# Optimising a computed minibinder against a *Klebsiella pneumoniae* mobilization protein

## The target and the starting design

The target is a mobilization protein from *Klebsiella pneumoniae*, or possibly one domain of it. Such proteins help plasmids move between bacterial cells. The binder is a 76-residue minibinder, redesigned by a series of edits, each made on the best design so far, here called the running best. Everything said below about structure and binding is inferred by computation; none of it has been observed in an experiment.

Target sequence: KLKQLKARKQAIEAREKSKQKEQERKDDTRRKILLGSYLIKKMQSNEANKEKILAELNEYLTEDRDRELFNLKSN

Starting binder sequence: GEVVFSIRPERRARVRSEEALRRLREEAEREKRLYRGFFRLAIREADDPLRVRGRMRERREGDVVIFFDDVWVEEP

Here is the predicted structure of the unmutated complex.
């Protein structure tokens, strides 16, 4: 009886922790999306900002498939 | 899938020719691609199985054209 109750409690706690981890992942994704939207507006505000941001992105990205999303050349 | 983030940049312009309208459409498509690029990177950086979608819409009120560049992220 006691072992069964302990196992049930542990399952509930694991489920709650998993939900918290998933929510944090979703929050992290949303934060990054909002930052991307901010950068786009900054790029649109003037051409120098656009050129600087794209140059920095080209150095930051490591995969060609990602560079293609921004029409950047392979390194 | 369920939408978890969306934006709807709006552009309003008076259009006097088909050429001007075509140029506005091209600008809207480029902007949509930029949003999709950044959102896809964000999803990968977060190791999240979300999906990026996009749709350009336009509405005309006389010689004024209003573009709606819907870009959203949804669960698969």
């Amino acid at each position: 009886k006691l072992k069964q109750l302990k196992a049930r409690k542990q399952a509930i706690e694991a489920r709650e922790k998993s939900k918290q981890k998933e929510q944090e992942r979703k929050d992290d994704t949303r934060r990054k999306i909002l930052l991307g939207s901010y950068l786009i507006k900054k790029m649109q505000s003037n051409e120098a900002n656009k050129e600087k941001i794209l140059a920095e992105l080209n150095e930051y990205l490591t995969e060609d498939r990602d560079r293609e999303l921004f029409n950047l050349k392979s390194n | 899938g369920e939408v978890v983030f969306s934006i709807r940049p709006e552009r309003r312009a008076r259009v006097r020719s088909e050429e001007a309208l075509r140029r506005l459409r091209e600008e809207a498509e480029r902007e949509k691609r930029l949003y999709r690029g950044f959102f896809r990177l964000a999803i990968r950086e977060a190791d999240d199985p979300l999906r990026v979608r996009g749709r350009m819409r336009e509405r005309r009120e006389g010689d004024v054209v209003i573009f709606f560049d819907d870009v959203w992220v949804e669960e698969p």

The site lies mostly on target helices. Its centre is greasy, with Ile33, Leu34, Leu39, Ile40, Met43, Leu54 and Phe70, and its edges are charged, with Lys32, Lys41 and Lys50 alongside Glu63, Arg65 and Asp66.

The starting binder covers this surface mainly with helix 1. Leu34, Tyr35, Phe38, Phe39 and Leu41 supply its hydrophobic face, and Arg44 forms salt bridges with target Glu63 and Asp66. Phe5 on strand 1 and Val73 on strand 3 add contacts around target Ile33.

## F39Y, D47W and E75A

The first round changes three binder residues. Phe39, on helix 1, packs against target Ile33. Asp47, in a loop, makes slight contact with Arg25, and Glu75, in another loop, forms a salt bridge with Lys26.

Together the edits are predicted to weaken binding, so the starting design remains the running best. The variant has no reliable modelled pose, so its new contacts cannot be read. One plausible factor is E75A, since alanine cannot form the salt bridge with Lys26, but the round does not separate the three.

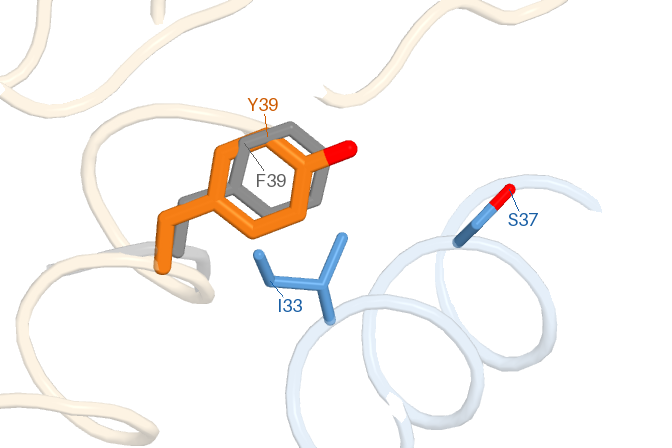
Close-up of F39Y, with the old side chain in gray, the new one in orange and target residues Ile33 and Ser37 in blue. In every panel, a dashed line is a polar contact in that particular model; the discussion ignores those that don't recur across predictions.

## F38V

This round makes a single edit in the middle of helix 1. Phe38 packs on target Gly36, Leu39, Ile40, Met43 and Phe70, a broad greasy patch.

Predicted binding is greatly reduced, and the running best stands. Val38 cannot be placed with confidence. Because valine is much smaller than phenylalanine and has no ring, it probably fills this patch less well in the starting design.

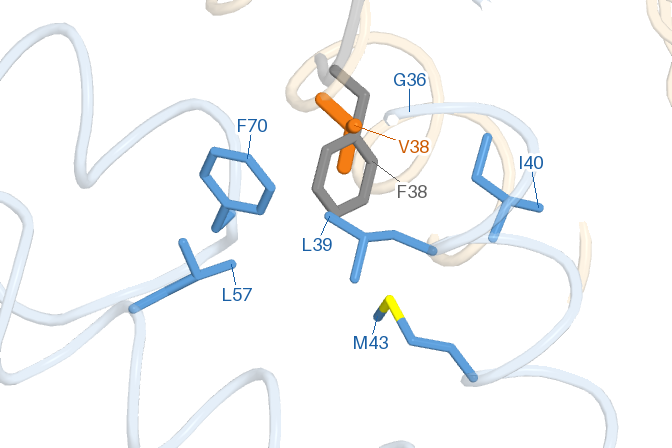
Close-up of F38V, with target residues Gly36, Leu39, Ile40, Met43, Leu57 and Phe70.

## R11Q

Arg11 sits on strand 1 and only grazes target Gln44. The edit replaces its positive charge with a neutral amide.

The variant is predicted to bind worse, and it is not carried forward. Its pose is uncertain, and so slight an original contact does not explain the loss.

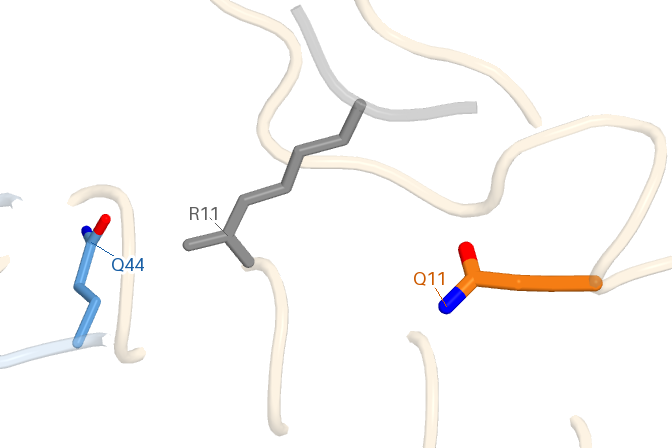
Close-up of R11Q, with the variant laid onto the earlier design's pose, beside target Gln44.

## R40A, L41M and E45R

All three edits fall on helix 1. Arg40 packs on target Leu69, and Leu41 packs on Asp66 and Phe70. Glu45 packs on Lys32, and its backbone also hydrogen-bonds to that lysine.

The modelled interface deteriorates badly, leaving the running best as it was. No dependable pose shows where the new side chains go. E45R may contribute by setting a positive charge beside Lys32, where like charges repel, though the other two edits could matter as much.

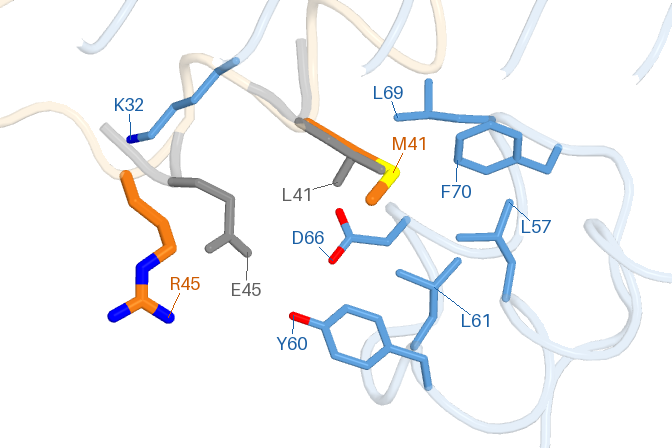
Close-up of L41M and E45R, with target residues Lys32, Leu57, Tyr60, Leu61, Asp66, Leu69 and Phe70.

## F38M, E45A and D48E

This round returns to Phe38 and its greasy patch, and to Glu45 beside Lys32. It also lengthens Asp48, a loop residue that forms a salt bridge with target Arg25 and a hydrogen bond with Thr29.

The combination is expected to reduce affinity, and the edits are dropped. The model gives no trustworthy view of the altered contacts. Methionine is greasy but lacks the aromatic ring of Phe38, which may cost packing; the effects of E45A and D48E cannot be told apart from it.

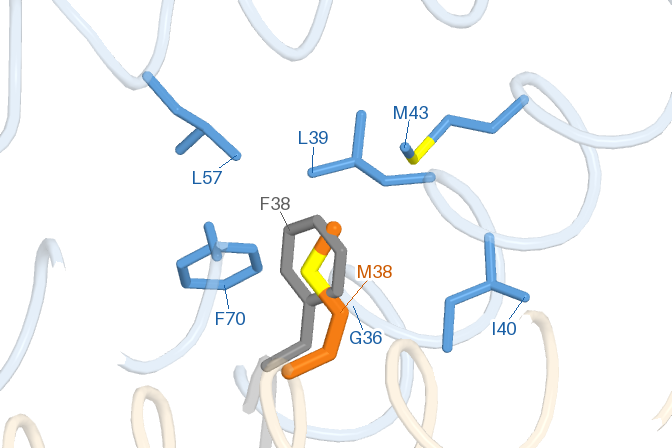
Close-up of F38M, with target residues Gly36, Leu39, Ile40, Met43, Leu57 and Phe70.

## Y35I, R40N and A42D

Three more helix 1 residues change here. Tyr35 packs on target Ser37 and Ile40, Arg40 on Leu69, and Ala42 on Lys32 and Ile33.

Binding is predicted to weaken greatly, so the running best is kept. The variant's placement is unresolved. An aspartate near Lys32 might seem attractive on charge alone, but it also brings a charged group up to greasy Ile33, which may be part of the problem.

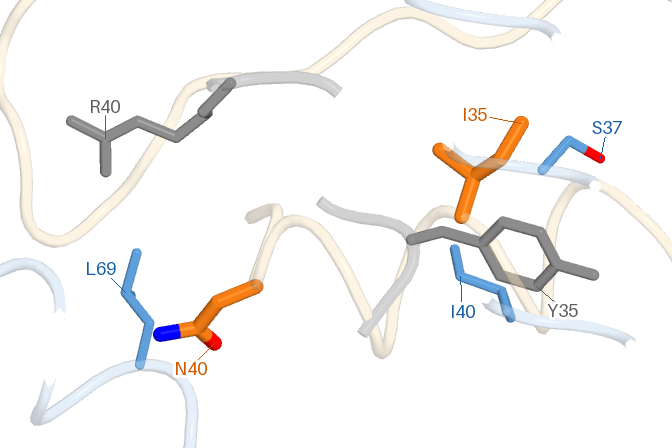
Close-up of Y35I and R40N, with target residues Ser37, Ile40 and Leu69.

## F5M, P49Q and V73I

These edits lie outside helix 1. Phe5, on strand 1, packs on target Arg30, Ile33 and Leu34. Pro49, in a loop, lightly touches Arg25, and Val73, on strand 3, packs on Ile33.

Predicted binding is reduced, and none of the three is retained. The new contacts remain unclear for want of a confident pose. Replacing the aromatic Phe5 with flexible methionine may weaken the packing around Ile33, but the round does not isolate it.

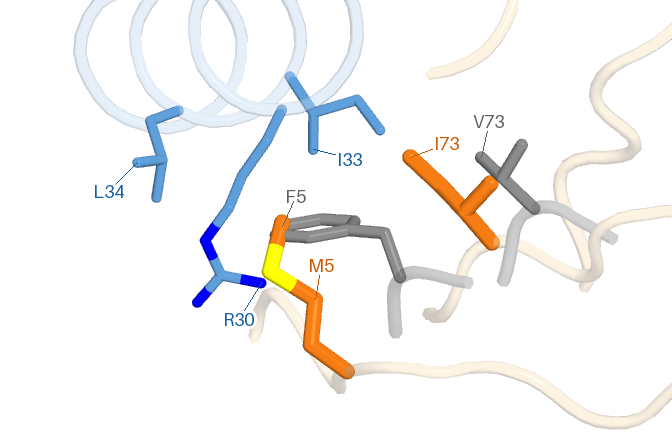
Close-up of F5M and V73I, with target residues Arg30, Ile33 and Leu34.

## E45Q

Here Glu45 changes alone. It packs on target Lys32, to which its backbone also hydrogen-bonds, and the edit swaps its acid for a neutral amide of similar size.

Predicted binding is improved, and E45Q joins the running best. Gln45 still packs on Lys32, but the backbone hydrogen bond is gone. Elsewhere, Phe39 now packs on Ser37, and Arg44 packs on Arg65 and Asp66. Losing a negative charge beside a lysine would not obviously help, so the gain may come from these wider contacts.

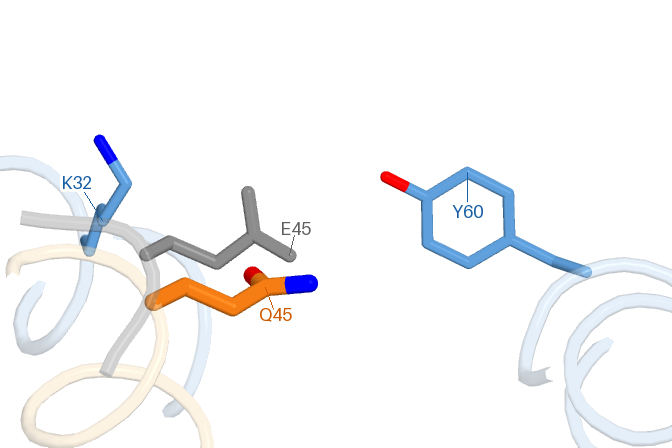
Close-up of E45Q, with target residues Lys32 and Tyr60.

## P9L, R36M and F38V

F38V is tried again, now with Gln45 in place and two companions. Pro9, on strand 1, and Arg36, on helix 1, have no steady target contact. Phe38 packs on target Gly36, Leu39, Ile40, Met43, Leu57 and Phe70.

The trio is predicted to strengthen binding by a large margin and becomes part of the running best. Leu9 packs on Ile40, Lys41 and Gln44, Ile7 reaches Lys41, and the backbone of Glu10 hydrogen-bonds to Gln44. Val38 keeps Gly36, Ile40 and Phe70, while Met36 still touches nothing steadily. Arg44 no longer packs on Asp66, and Glu75 loses its salt bridge with Lys26. The new greasy contact from Leu9 may offset the smaller Val38, though the edits are not tested separately.

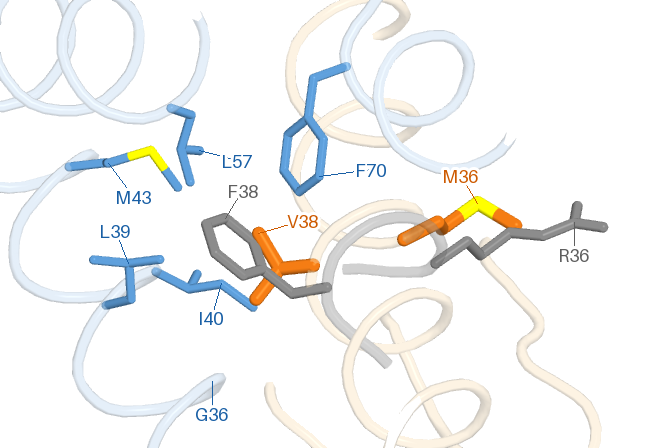
Close-up of F38V and R36M, with target residues Gly36, Leu39, Ile40, Met43, Leu57 and Phe70.

## L34F, G37A and R40N

In the running best, Leu34 packs on target Met43 and Phe70, Gly37 skims Leu69 and Phe70, and Arg40 packs on Leu69. All three sit on helix 1.

The modelled interface deteriorates severely, and the edits are discarded. Yet Phe34 adds contacts with Ile40 and Leu54, Ala37 packs on Leu69 and Phe70, and Asn40 still meets Leu69. On strand 1, Phe5 loses Ser37, Ile7 loses Lys41 and Leu9 loses Ile40. The added bulk of Phe34 and Ala37 may disturb the fit there, so local gains need not mean a better whole.

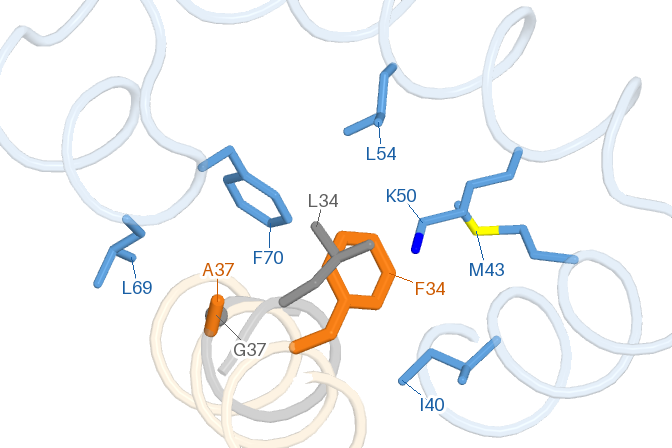
Close-up of L34F and G37A, with target residues Ile40, Met43, Lys50, Leu54, Leu69 and Phe70.

## I7Y, A46N and L50V

Ile7, on strand 1, packs on target Lys41. Ala46, on helix 1, packs on Thr29, and Leu50, in a loop, makes faint contact with Thr29 and Ile33.

This set is predicted to bind far worse, and the running best does not change. Tyr7 packs on Ile40 and hydrogen-bonds to Gln44, Asn46 hydrogen-bonds to Thr29 and packs on Lys32, and Val50 packs on Thr29. Against that, Phe5 loses Leu34, Leu9 loses Ile40, and Glu10 loses its backbone hydrogen bond to Gln44. The larger Tyr7 may displace its strand neighbours, offsetting the new polar contacts.

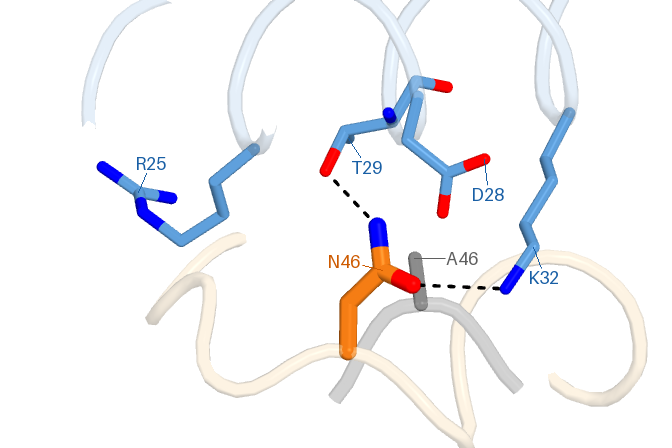
Close-up of A46N, with target residues Arg25, Asp28, Thr29 and Lys32.

## E31D, I43L and V73I

Glu31, on helix 1, forms a salt bridge with target Lys50 but also lies near the like-charged Glu47. Ile43, on the same helix, has no steady contact, and Val73, on strand 3, just reaches Ile33.

Together these edits are expected to enhance affinity, and all three are carried forward. Asp31 keeps the salt bridge with Lys50 and no longer crowds Glu47, while Leu43 and Ile73 both pack on Ile33. Tyr35 exchanges Met43 for Gln44, Val38 gains Met43, and Leu34 gains Lys50. Fuller greasy cover of Ile33 is a likely contributor, but the edits share the credit.

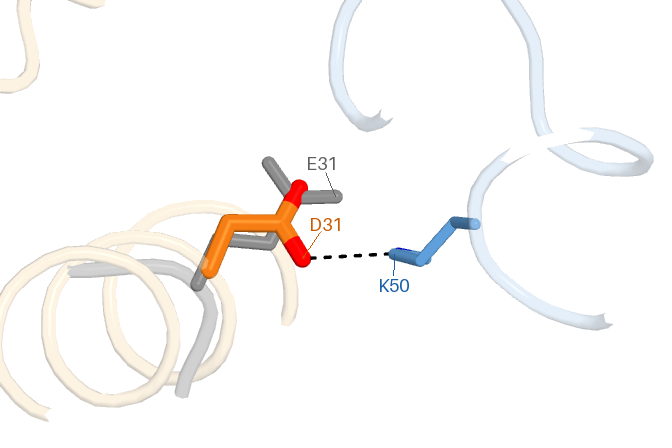
Close-up of E31D, with target residue Lys50.

## F39L, L41I and I73S

Phe39 packs on target Ile33, Gly36, Ser37 and Ile40, while Leu41 packs on Leu61, Asp66 and Phe70. Ile73, from the previous round, packs on Ile33.

Predicted binding falls sharply, and the running best is retained. The new arrangement cannot be modelled reliably. I73S puts a small polar side chain against greasy Ile33, which may hurt, as may the loss of the ring at position 39.

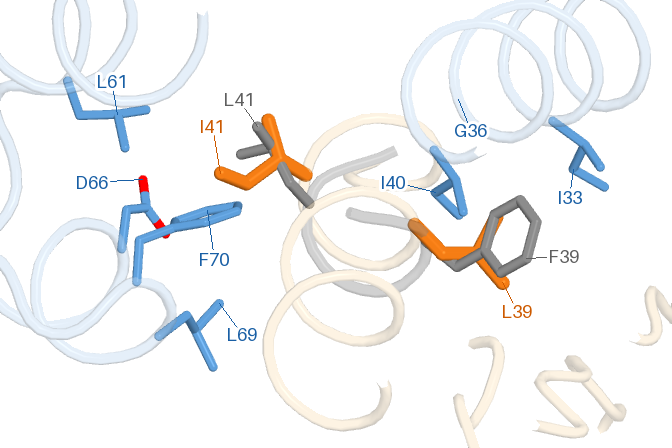
Close-up of F39L and L41I, with target residues Ile33, Gly36, Ile40, Leu61, Asp66, Leu69 and Phe70.

## A42T

This single edit revisits Ala42, which packs on target Lys32 from helix 1. Threonine is somewhat larger and carries a hydroxyl group.

The edit is predicted to weaken binding strongly, and alanine stays in the running best. There is no firm pose for Thr42. The likeliest reading is that this position has little room for extra bulk.

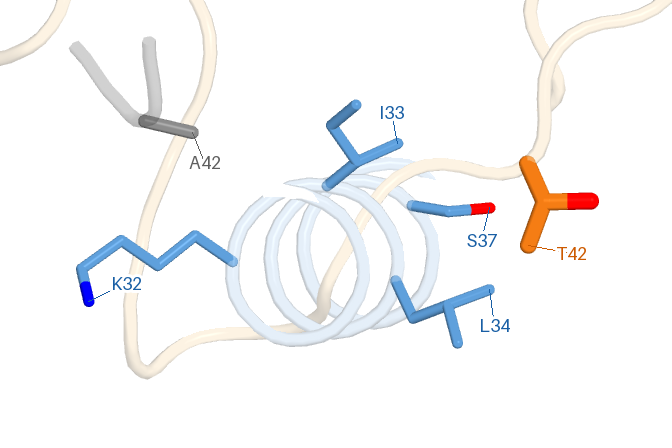
Close-up of A42T, with the variant laid onto the earlier design's pose, near target residues Lys32, Ile33, Leu34 and Ser37.

## L34V, G37N and L41T

Leu34 packs on target Met43, Lys50, Leu54 and Phe70. Gly37 lightly touches Leu69 and Phe70, and Leu41 packs on Leu61, Asp66 and Phe70.

The three edits are expected to reduce affinity greatly, and they are set aside. Val34 retains only Met43, and Thr41 only Phe70. The side chain of Asn37 hydrogen-bonds to the backbone of Leu69, and Asp47 gains Arg25, but Phe5 loses Leu34, Arg40 loses Leu69 and Gln45 loses Lys32. Smaller side chains at 34 and 41 probably leave the greasy surface less well covered.

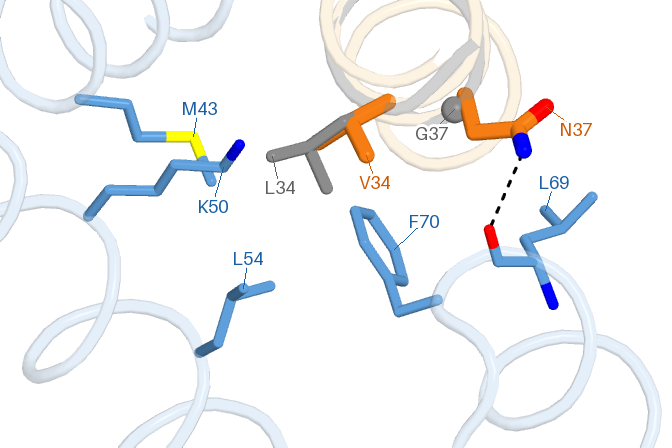
Close-up of L34V and G37N, with target residues Met43, Lys50, Leu54, Leu69 and Phe70.

## A42E, R44H and A46H

Ala42 packs on target Lys32, and Ala46 on Thr29 and Lys32. Arg44 forms salt bridges with Glu63 and Asp66, although it also sits near the like-charged Arg65.

Predicted binding is much reduced, so the running best survives. The variant's contacts cannot be assigned with confidence. Histidine is shorter than arginine and usually uncharged at neutral pH, so R44H probably weakens the salt bridges, while the two alanine replacements add bulk.

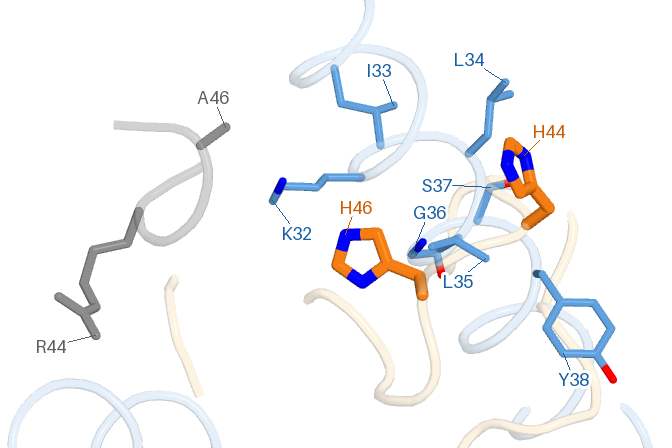
Close-up of R44H and A46H, with the variant laid onto the earlier design's pose, near target residues Lys32, Ile33, Leu34, Leu35, Gly36, Ser37 and Tyr38.

## The final design

The overall best is the design reached with E31D, I43L and V73I, which also carries E45Q, P9L, R36M and F38V. It is predicted to bind far better than the starting design.

Final binder sequence: GEVVFSIRLERRARVRSEEALRRLREEAERDKRLYMGVFRLALRQADDPLRVRGRMRERREGDVVIFFDDVWIEEP

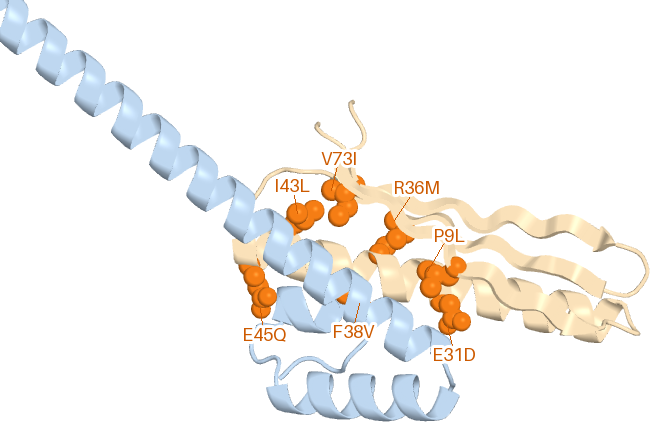
The whole final complex, with the target in pale blue, the binder in pale orange, and side chains that differ from the start shown as orange spheres.

## What this target wants from a binder

The predictions favor a greasy helix 1 laid over the target's hydrophobic centre. Leucine at 34 and 41 and phenylalanine at 39 hold that surface in the final model, and every set that replaces them is predicted to do worse, though never with one of them changed alone. Tyr35 and Arg40 also look worth keeping, with the same doubt.

Position 38 depends on its surroundings. Valine alone is strongly unfavorable in the starting design, yet it belongs to a highly favorable set with P9L and R36M. Strand 1 then matters more: Leu9 covers Ile40, Lys41 and Gln44, and the rounds that disturb this strand's contacts fare badly.

Position 42 calls for a small side chain. Threonine alone is predicted to be costly, and the sets containing aspartate or glutamate also fail. Ala46 may need similar restraint, but its replacements come only in groups. At 45, the single edit to glutamine is favored, whereas arginine and alanine appear only in unfavorable sets.

Charge is best matched at the edges: an acid at 31 facing Lys50, and arginine at 44 facing Glu63 and Asp66. Around Ile33, leucine at 43 and isoleucine at 73 appear together in a favorable set, although isoleucine at 73 also features in an unfavorable one. Above all, the predictions warn against judging an edit by its own new contacts, because a local gain can accompany losses elsewhere.